Changes to a minibinder against a bacterial iron transporter

The target is a bacterial iron transporter, shown with this sequence: MTVLGDLDPGQRARVQHVRCEPRVRRRLLEMGLLPGTEIEVIRRAPMGDPIEVRLRGYSLSLRHAEAAGVEVSPRSESVRAGRPSTASPLPAE

Starting binder: DPDYEYKEYLKRDKKTGNLYLIVAERKKGEKKERIVAAFRIRLEGNELIHEPISPEDAYKFLQ

Computed backbone of the complex, before any changes:
Amino acid sequence: MTVLGDLDPGQRARVQHVRCEPRVRRRLLEMGLLPGTEIEVIRRAPMGDPIEVRLRGYSLSLRHAEAAGVEVSPRSESVRAGRPSTASPLPAE
Amino acid sequence: DPDYEYKEYLKRDKKTGNLYLIVAERKKGEKKERIVAAFRIRLEGNELIHEPISPEDAYKFLQ
């Protein structure tokens, strides 16, 4: 099982479940984190909180506690420009 | 989620011409569904944008 909070920048995933306290769950669903939604992690703050994700044509910032409650299925093509082996243009990958 | 069923409604508001996507969920074994998310659908150039709106504001479209 993978949660949104475990994803790195550039990874894509599909939301499976939101398993949080009822109030938090309701807020996450209202923000568009619905089962079946495609997401991409854009960045993580240096402290690991917040996590910015893109979905449905807009971005959200999630706290780590919220992202830990969002169960996802990772996509095999989650990295930009298909870069599993081709290093980033910057050699310091 | 195995405990919930989700249903999507696509509705157009004739007054404004706006298109809305409304998502409801119902816990299995319960009778009533509840709107949990809703979006105004807009075209920005060639891109469809799902602009979130309050679920409370969306009930009027499910009459």
């Amino acid at each position: 099982m993978t949660v949104l909070g475990d994803l790195d920048p550039g990874q894509r995933a599909r939301v499976q479940h939101v398993r949080c306290e009822p109030r938090v769950r309701r807020r996450l669903l209202e923000m568009g984190l619905l089962p079946g939604t495609e997401i991409e992690v854009i960045r993580r703050a240096p402290m690991g909180d917040p996590i910015e994700v893109r979905l449905r044509g807009y971005s959200l910032s999630l706290r780590h506690a919220e992202a830990a409650g969002v169960e996802v299925s990772p996509r095999s093509e989650s990295v930009r420009a298909g870069r599993p082996s081709t290093a980033s243009p910057l050699p310091a990958e | 989620d195995p405990d919930y069923e989700y249903k999507e409604y696509l509705k157009r508001d004739k007054k404004t011409g706006n298109l809305y996507l409304i998502v409801a969920e119902r816990k299995k074994g319960e009778k009533k569904e509840r709107i949990v998310a809703a979006f105004r659908i807009r075209l920005e150039g060639n891109e469809l944008i799902h602009e979130p709106i309050s679920p409370e504001d969306a009930y009027k479209f499910l009459q």

All structures and binding outcomes below were computed, and none was measured experimentally.

1. Y6->A/P55->A. Binder Y6, on the first strand, hydrogen-bonded to target R25 and lay against target P35, while P55, in the helix, touched target E30. The mutant was predicted to bind far more weakly and was discarded. No reliable pose emerged. Alanine has neither tyrosine's hydroxyl nor its ring, a plausible cause, although the proline change may have contributed.

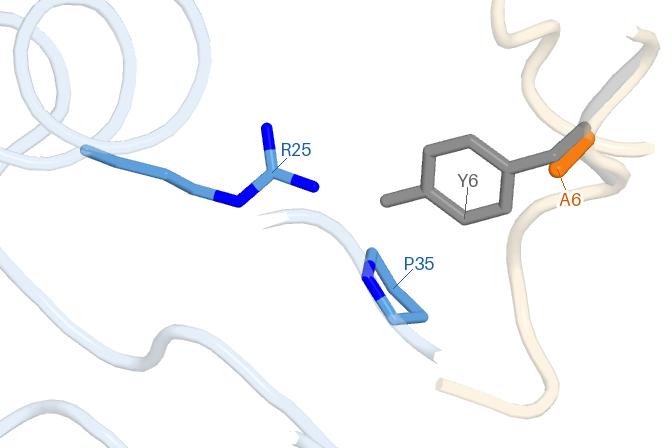
Y6->A beside target R25 and P35, with the old side chain gray, the new one orange and target residues blue. In every panel, a dashed line is a polar contact in that particular model; a bond that most other predictions lack is treated as absent in the text.

2. Y4->R/V36->I. Binder Y4, on the first strand, rested on target R25. V36, on the third, packed against target L29 and shared a backbone hydrogen bond with target E30. Predicted affinity was much lower, and the starting design was retained. The binder could not be placed with confidence. An arginine may have been repelled by target R25, or the larger isoleucine may have crowded the backbone pairing.

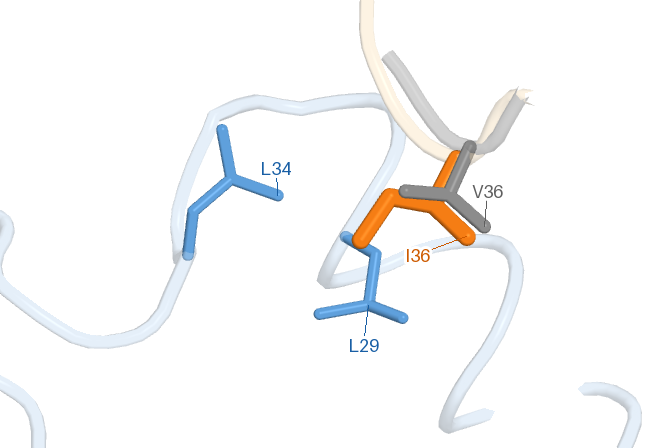
V36->I near target L29 and L34.

3. P2->E/H50->D. Binder P2, in the opening loop, grazed target H17, and H50, on the fourth strand, lay against target R56. The changes were predicted to boost binding greatly, making this the best design so far. D50 still packed on target R56, gained a backbone hydrogen bond to it, and formed salt bridges with target R56 and R83. Binder I49 also reached target G57, whereas E2 only brushed target H17. A carboxylate beside arginines was the likeliest source of the gain, although D50 was not tested alone.

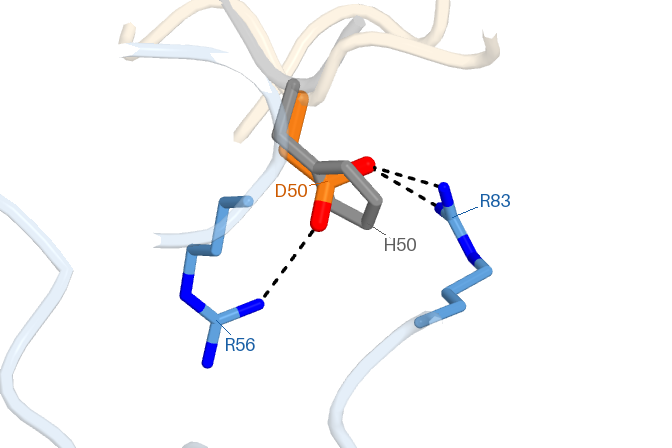
H50->D with target R56 and R83.

4. Y6->K/E25->D. Binder Y6 contacted target R25 and P35, and binder E25, on the second strand, formed a salt bridge with that same arginine. The pair was predicted to destabilize the complex severely and was dropped. There was no dependable pose to inspect. Lysine removed the aromatic ring and probably put a positive charge near target R25, while aspartate shortened the reach of its acidic partner.

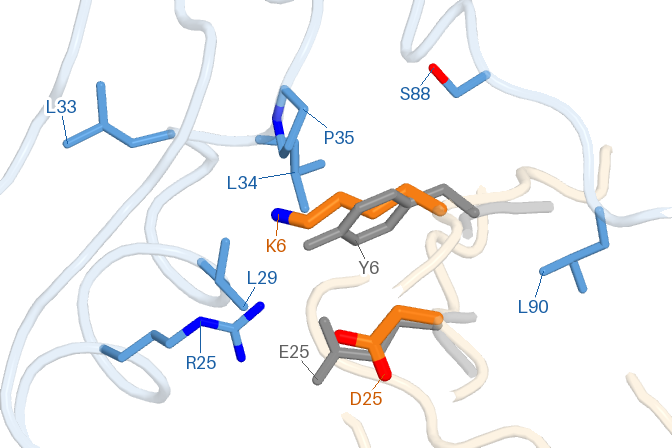
Y6->K/E25->D among target residues including R25, L34 and P35.

5. R26->Q/F39->G. Binder R26, on the second strand, had no lasting target contact. F39, on the third, packed against target G32, L34 and R56. The modelled interaction became far weaker, so mutant 3 remained the best design so far. No convincing pose was found. Glycine was the more likely cause, since it removes a broad hydrophobic contact and tends to loosen a strand.

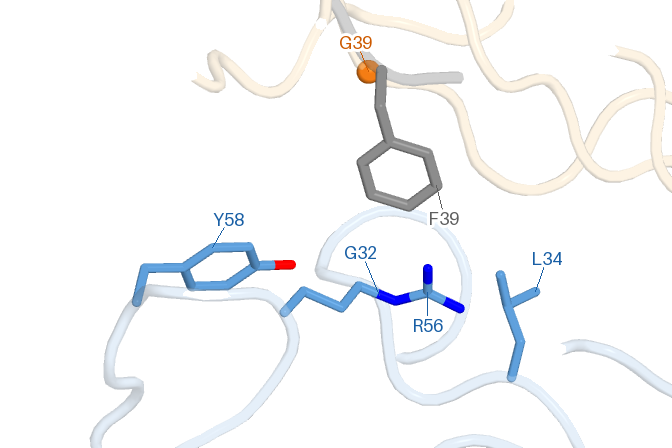
F39->G facing target G32, L34, R56 and Y58.

6. E8->R/R26->K. Binder E8, on the first strand, lay against target T86 and hydrogen-bonded to it, including to its backbone. Binder R26 made no steady contact. These changes were predicted to be very harmful and were not kept. The pose shifted, with R8 hydrogen-bonding to the backbone of target P35 and touching target L90, and binder L21 meeting target P89. K26 stayed free of the target. The longer, oppositely charged residue at position 8 may have favored a poorer arrangement.

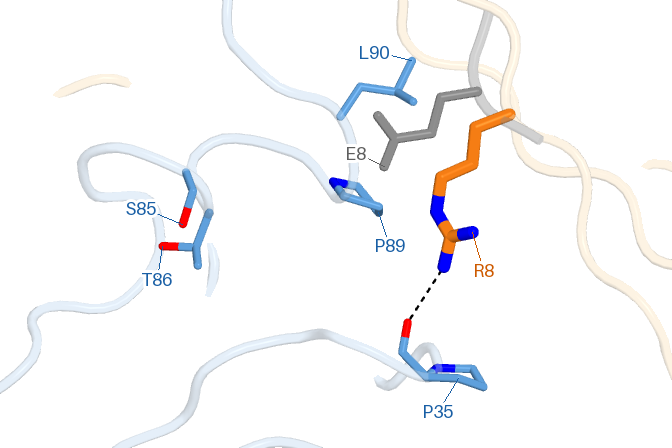
E8->R near target P35, T86 and L90.

7. D1->Q/Y4->N. Binder D1, at the chain's start, had no consistent contact by this stage, while Y4 lay on target R25. Predicted affinity fell sharply, and the mutant was set aside. Its pose was uncertain. An aromatic face suits an arginine side chain, and losing it was a possible cause shared with mutant 2.

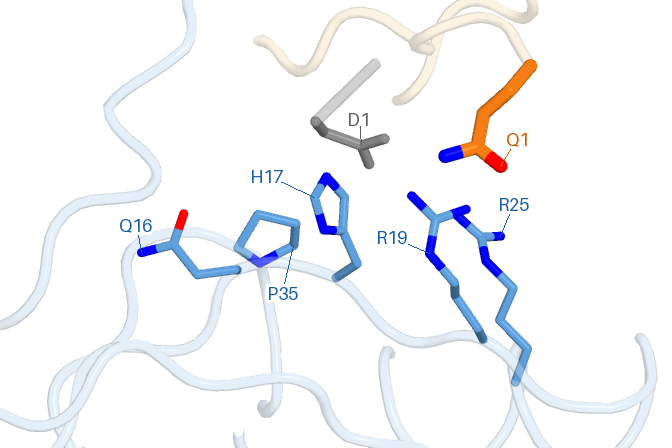
D1->Q near target H17, R19 and R25.

8. Y4->W/F39->Y. Binder Y4 touched target R25, and F39 sat against target G32, L34 and R56. Although both positions stayed aromatic, the changes were predicted to diminish binding greatly and were rejected. No trustworthy pose resulted. Tryptophan may have been too bulky, or the added hydroxyl at position 39 may have fitted poorly into a largely nonpolar contact.

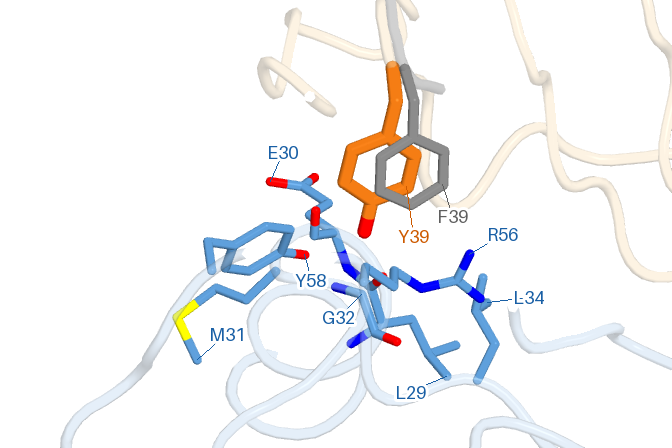
F39->Y beside target residues including G32, L34 and R56.

9. D1->S/L43->R. Neither binder D1 nor L43, on the third strand, held a steady contact with the target. The modelled interaction got stronger, and this became the best design so far. The pose shifted, but neither new residue made a lasting contact, so the contacts did not explain the gain.

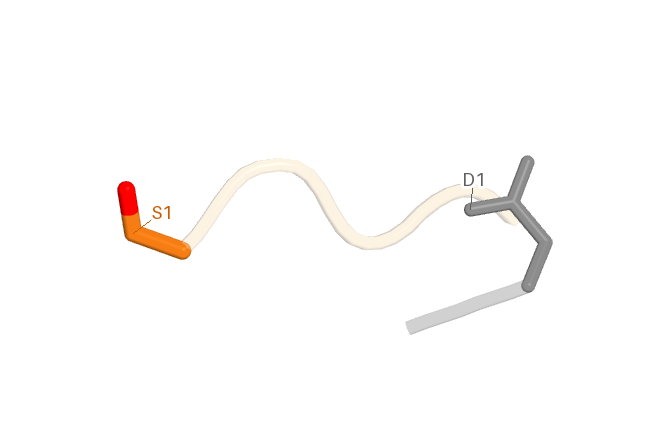
D1->S, with no target residue close enough to be drawn.

10. E8->K/D50->H. Binder E8 no longer had a stable target contact. D50 packed on target R56, hydrogen-bonded to its backbone and formed salt bridges with target R56 and R83. Predicted affinity was far lower, leaving mutant 9 in place. In a shifted pose, H50 retained only the packing on target R56, and K8 grazed target P91 and A92. Restoring histidine had removed the charge pairing and backbone bond, which probably accounted for much of the loss.

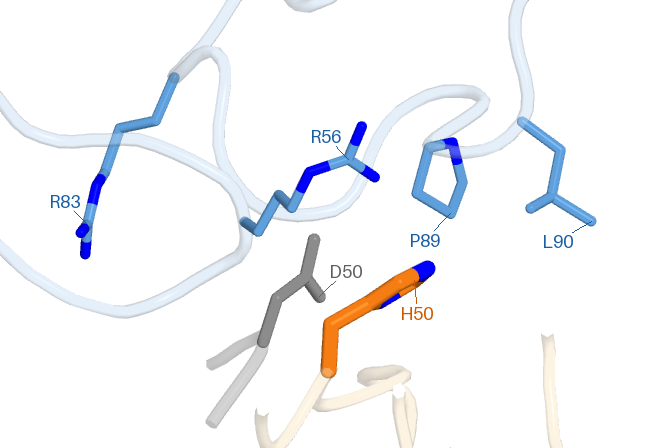
D50->H with target R56, R83, P89 and L90.

11. R34->Y/D50->W. Binder R34, on the third strand, lay against target R26 despite their like charges, and D50 engaged target R56 and R83. The mutant was predicted to destabilize the complex greatly and was not carried forward. The binder moved, Y34 had no steady contact, and W50 merely packed on target R56. A large ring apparently could not replace the carboxylate, though the lost R34 contact may also have mattered.

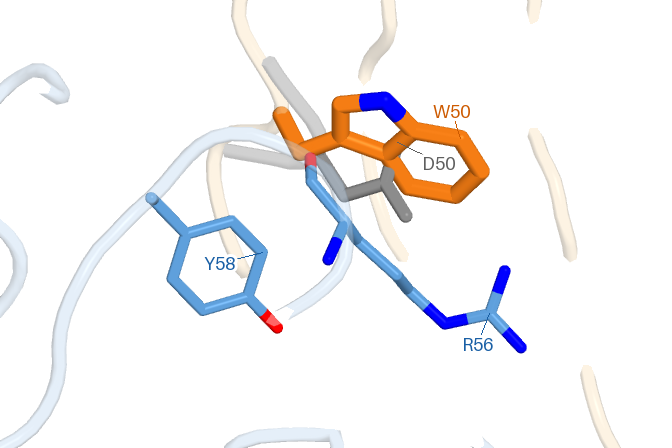
D50->W next to target R56 and Y58.

12. E8->K/D50->L. Binder E8 had no regular target partner, whereas D50 paired with target R56 and R83. The modelled interaction weakened drastically, and both changes were dropped. No pose could be assigned confidently. Leucine branches like aspartate but is nonpolar, suggesting that shape alone did not satisfy this site.

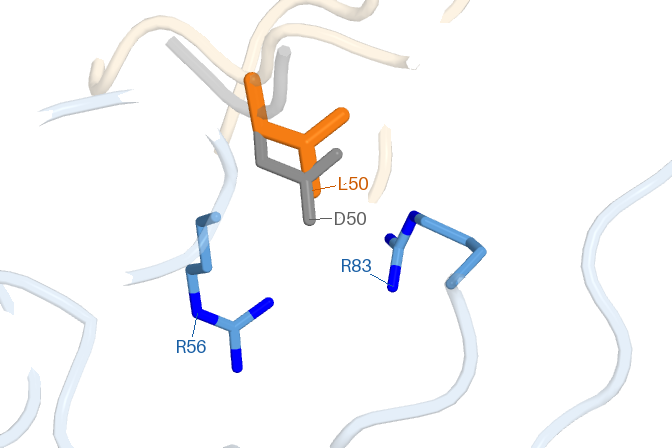
D50->L near target R56 and R83.

13. L48->V/D50->N. On the binder's fourth strand, L48 packed against target R83 and L90, and D50 bonded to target R56 and R83. The pair was predicted to be very harmful, so mutant 9 remained the best design so far. The pose shifted, V48 lost steady contact, and N50 kept only the packing on target R56. Asparagine is nearly an uncharged copy of aspartate, which pointed to the negative charge as important, although the shorter valine may have shared the blame.

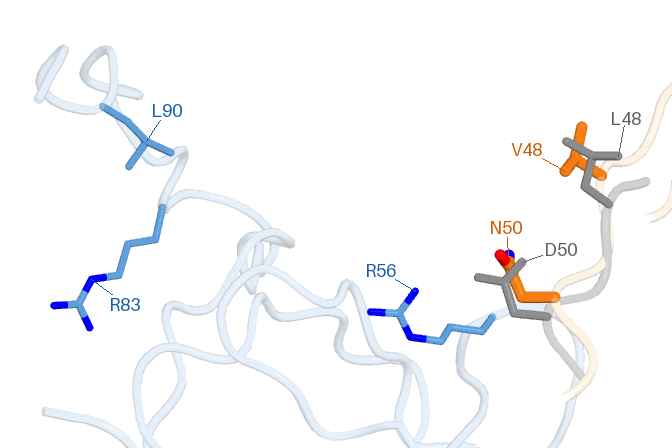
L48->V/D50->N with target R56, R83 and L90.

14. I35->L/I49->V. Binder I35, on the third strand, had no persistent target contact, and I49, on the fourth, rested on target G57. The changes were predicted to boost binding, and the mutant became the best design so far. L35 made a hydrogen bond through its backbone to target R26, while V49 kept the contact with target G57. Leucine may have let its strand settle into a better position, but the two effects could not be separated.

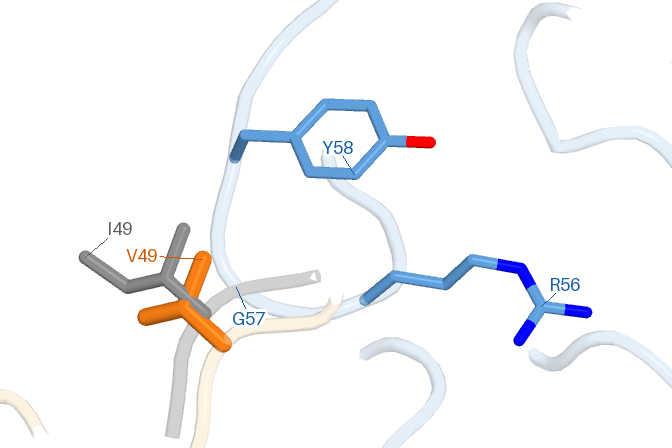
I49->V beside target R56, G57 and Y58.

15. E25->D/V36->A. Binder E25 formed a salt bridge with target R25, and V36 packed on target L29. Predicted affinity was lower, and the changes were not kept. D25 bridged both target R25 and R26, but A36 only grazed target R26, L29 and E30, and binder R34 no longer sat close to target R26. Since the charge pairing survived, reduced hydrophobic packing was the likelier cause.

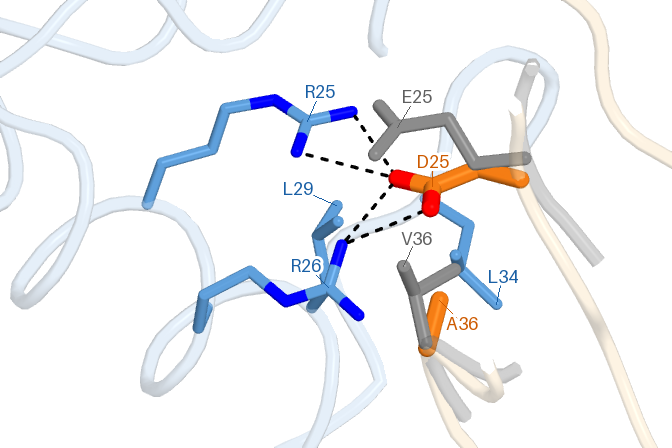
E25->D/V36->A with target R25, R26, L29 and L34.

16. E8->N/V49->T. Binder E8 brushed target S85, and V49 lay on target G57. The mutant was predicted to diminish binding sharply and was discarded. In the shifted pose, N8 touched target P91, T49 had no steady contact, and binder D50 lost its backbone hydrogen bond to target R56. Threonine has valine's shape but a hydroxyl in place of a methyl, which may have unsettled this strand's fit.

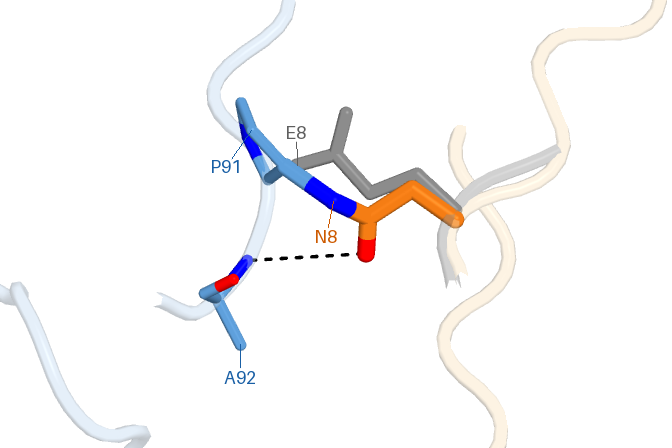
E8->N near target P91 and A92.

17. E8->K/L48->I. Binder E8 grazed target S85, and L48 now only skimmed target R56 and G57. The changes were predicted to be harmless, with no clear benefit, so mutant 14 was retained. K8 made no steady contact, I48 kept the same light ones, and binder E47 gained a salt bridge with target R54. Tolerance of K8 here suggested that losing D50 was the main problem in mutants 10 and 12.

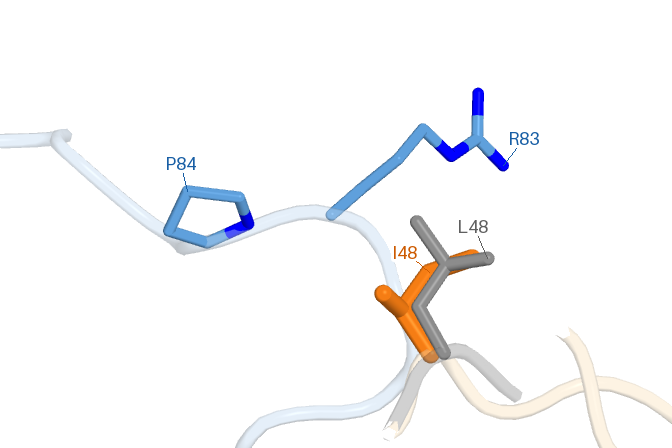
L48->I near target R83 and P84.

18. R34->S/P55->S. Binder R34 lay against the like-charged target R26, and P55 packed on target E30. The modelled interaction got weaker, and the mutant was not adopted. S34 had no lasting contact, and S55 scarcely reached target E30. Lost packing at either position probably outweighed any relief of charge repulsion.

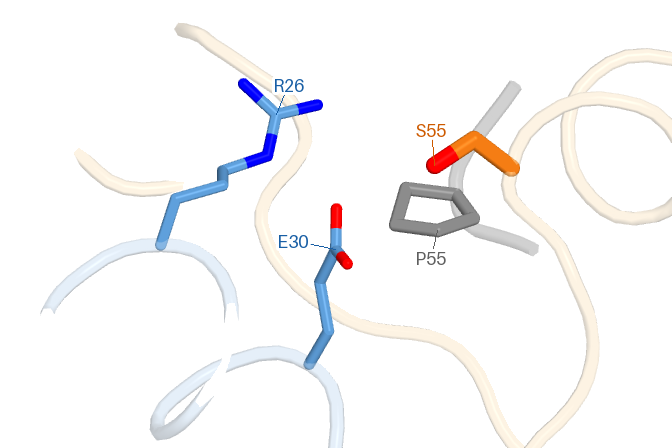
P55->S with target R26 and E30.

The best design overall was mutant 14, carrying D1->S/P2->E/I35->L/L43->R/I49->V/H50->D. Its predicted affinity was far higher than the starting design's, and its interface was modelled with confidence.

Final binder: SEDYEYKEYLKRDKKTGNLYLIVAERKKGEKKERLVAAFRIRREGNELVDEPISPEDAYKFLQ

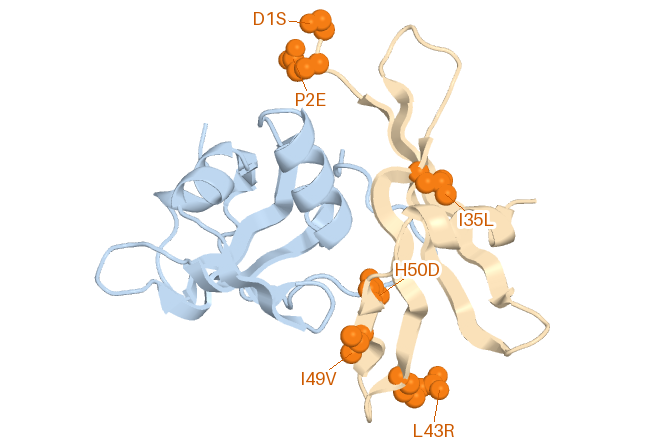
The final complex, with the target pale blue, the binder pale orange and side chains that differ from the start as orange spheres.

The predictions favored acidic and aromatic side chains against this target's arginines. The clearest case was binder D50 at target R56, since every mutant that replaced it with histidine, tryptophan, leucine or asparagine had much lower predicted affinity. Binder Y4, Y6 and E25 surrounded target R25, and in the final model binder E2 formed a salt bridge with target R19.

They also favored closely fitting nonpolar residues: binder F39 against target G32, L34 and R56, binder V23 and A37 on target L34, V36 on target L29, V49 on target G57, P52 on target Y58 and P55 on target E30. Binder R34 and the backbone of L35 engaged target R26.

Because changes came in pairs, individual preferences remained inferences. With that limit, the predictions argued against removing the charge at binder position 50, replacing the tyrosines facing target R25, resizing V36 or F39, making V49 polar, or shortening R34 and replacing P55 together.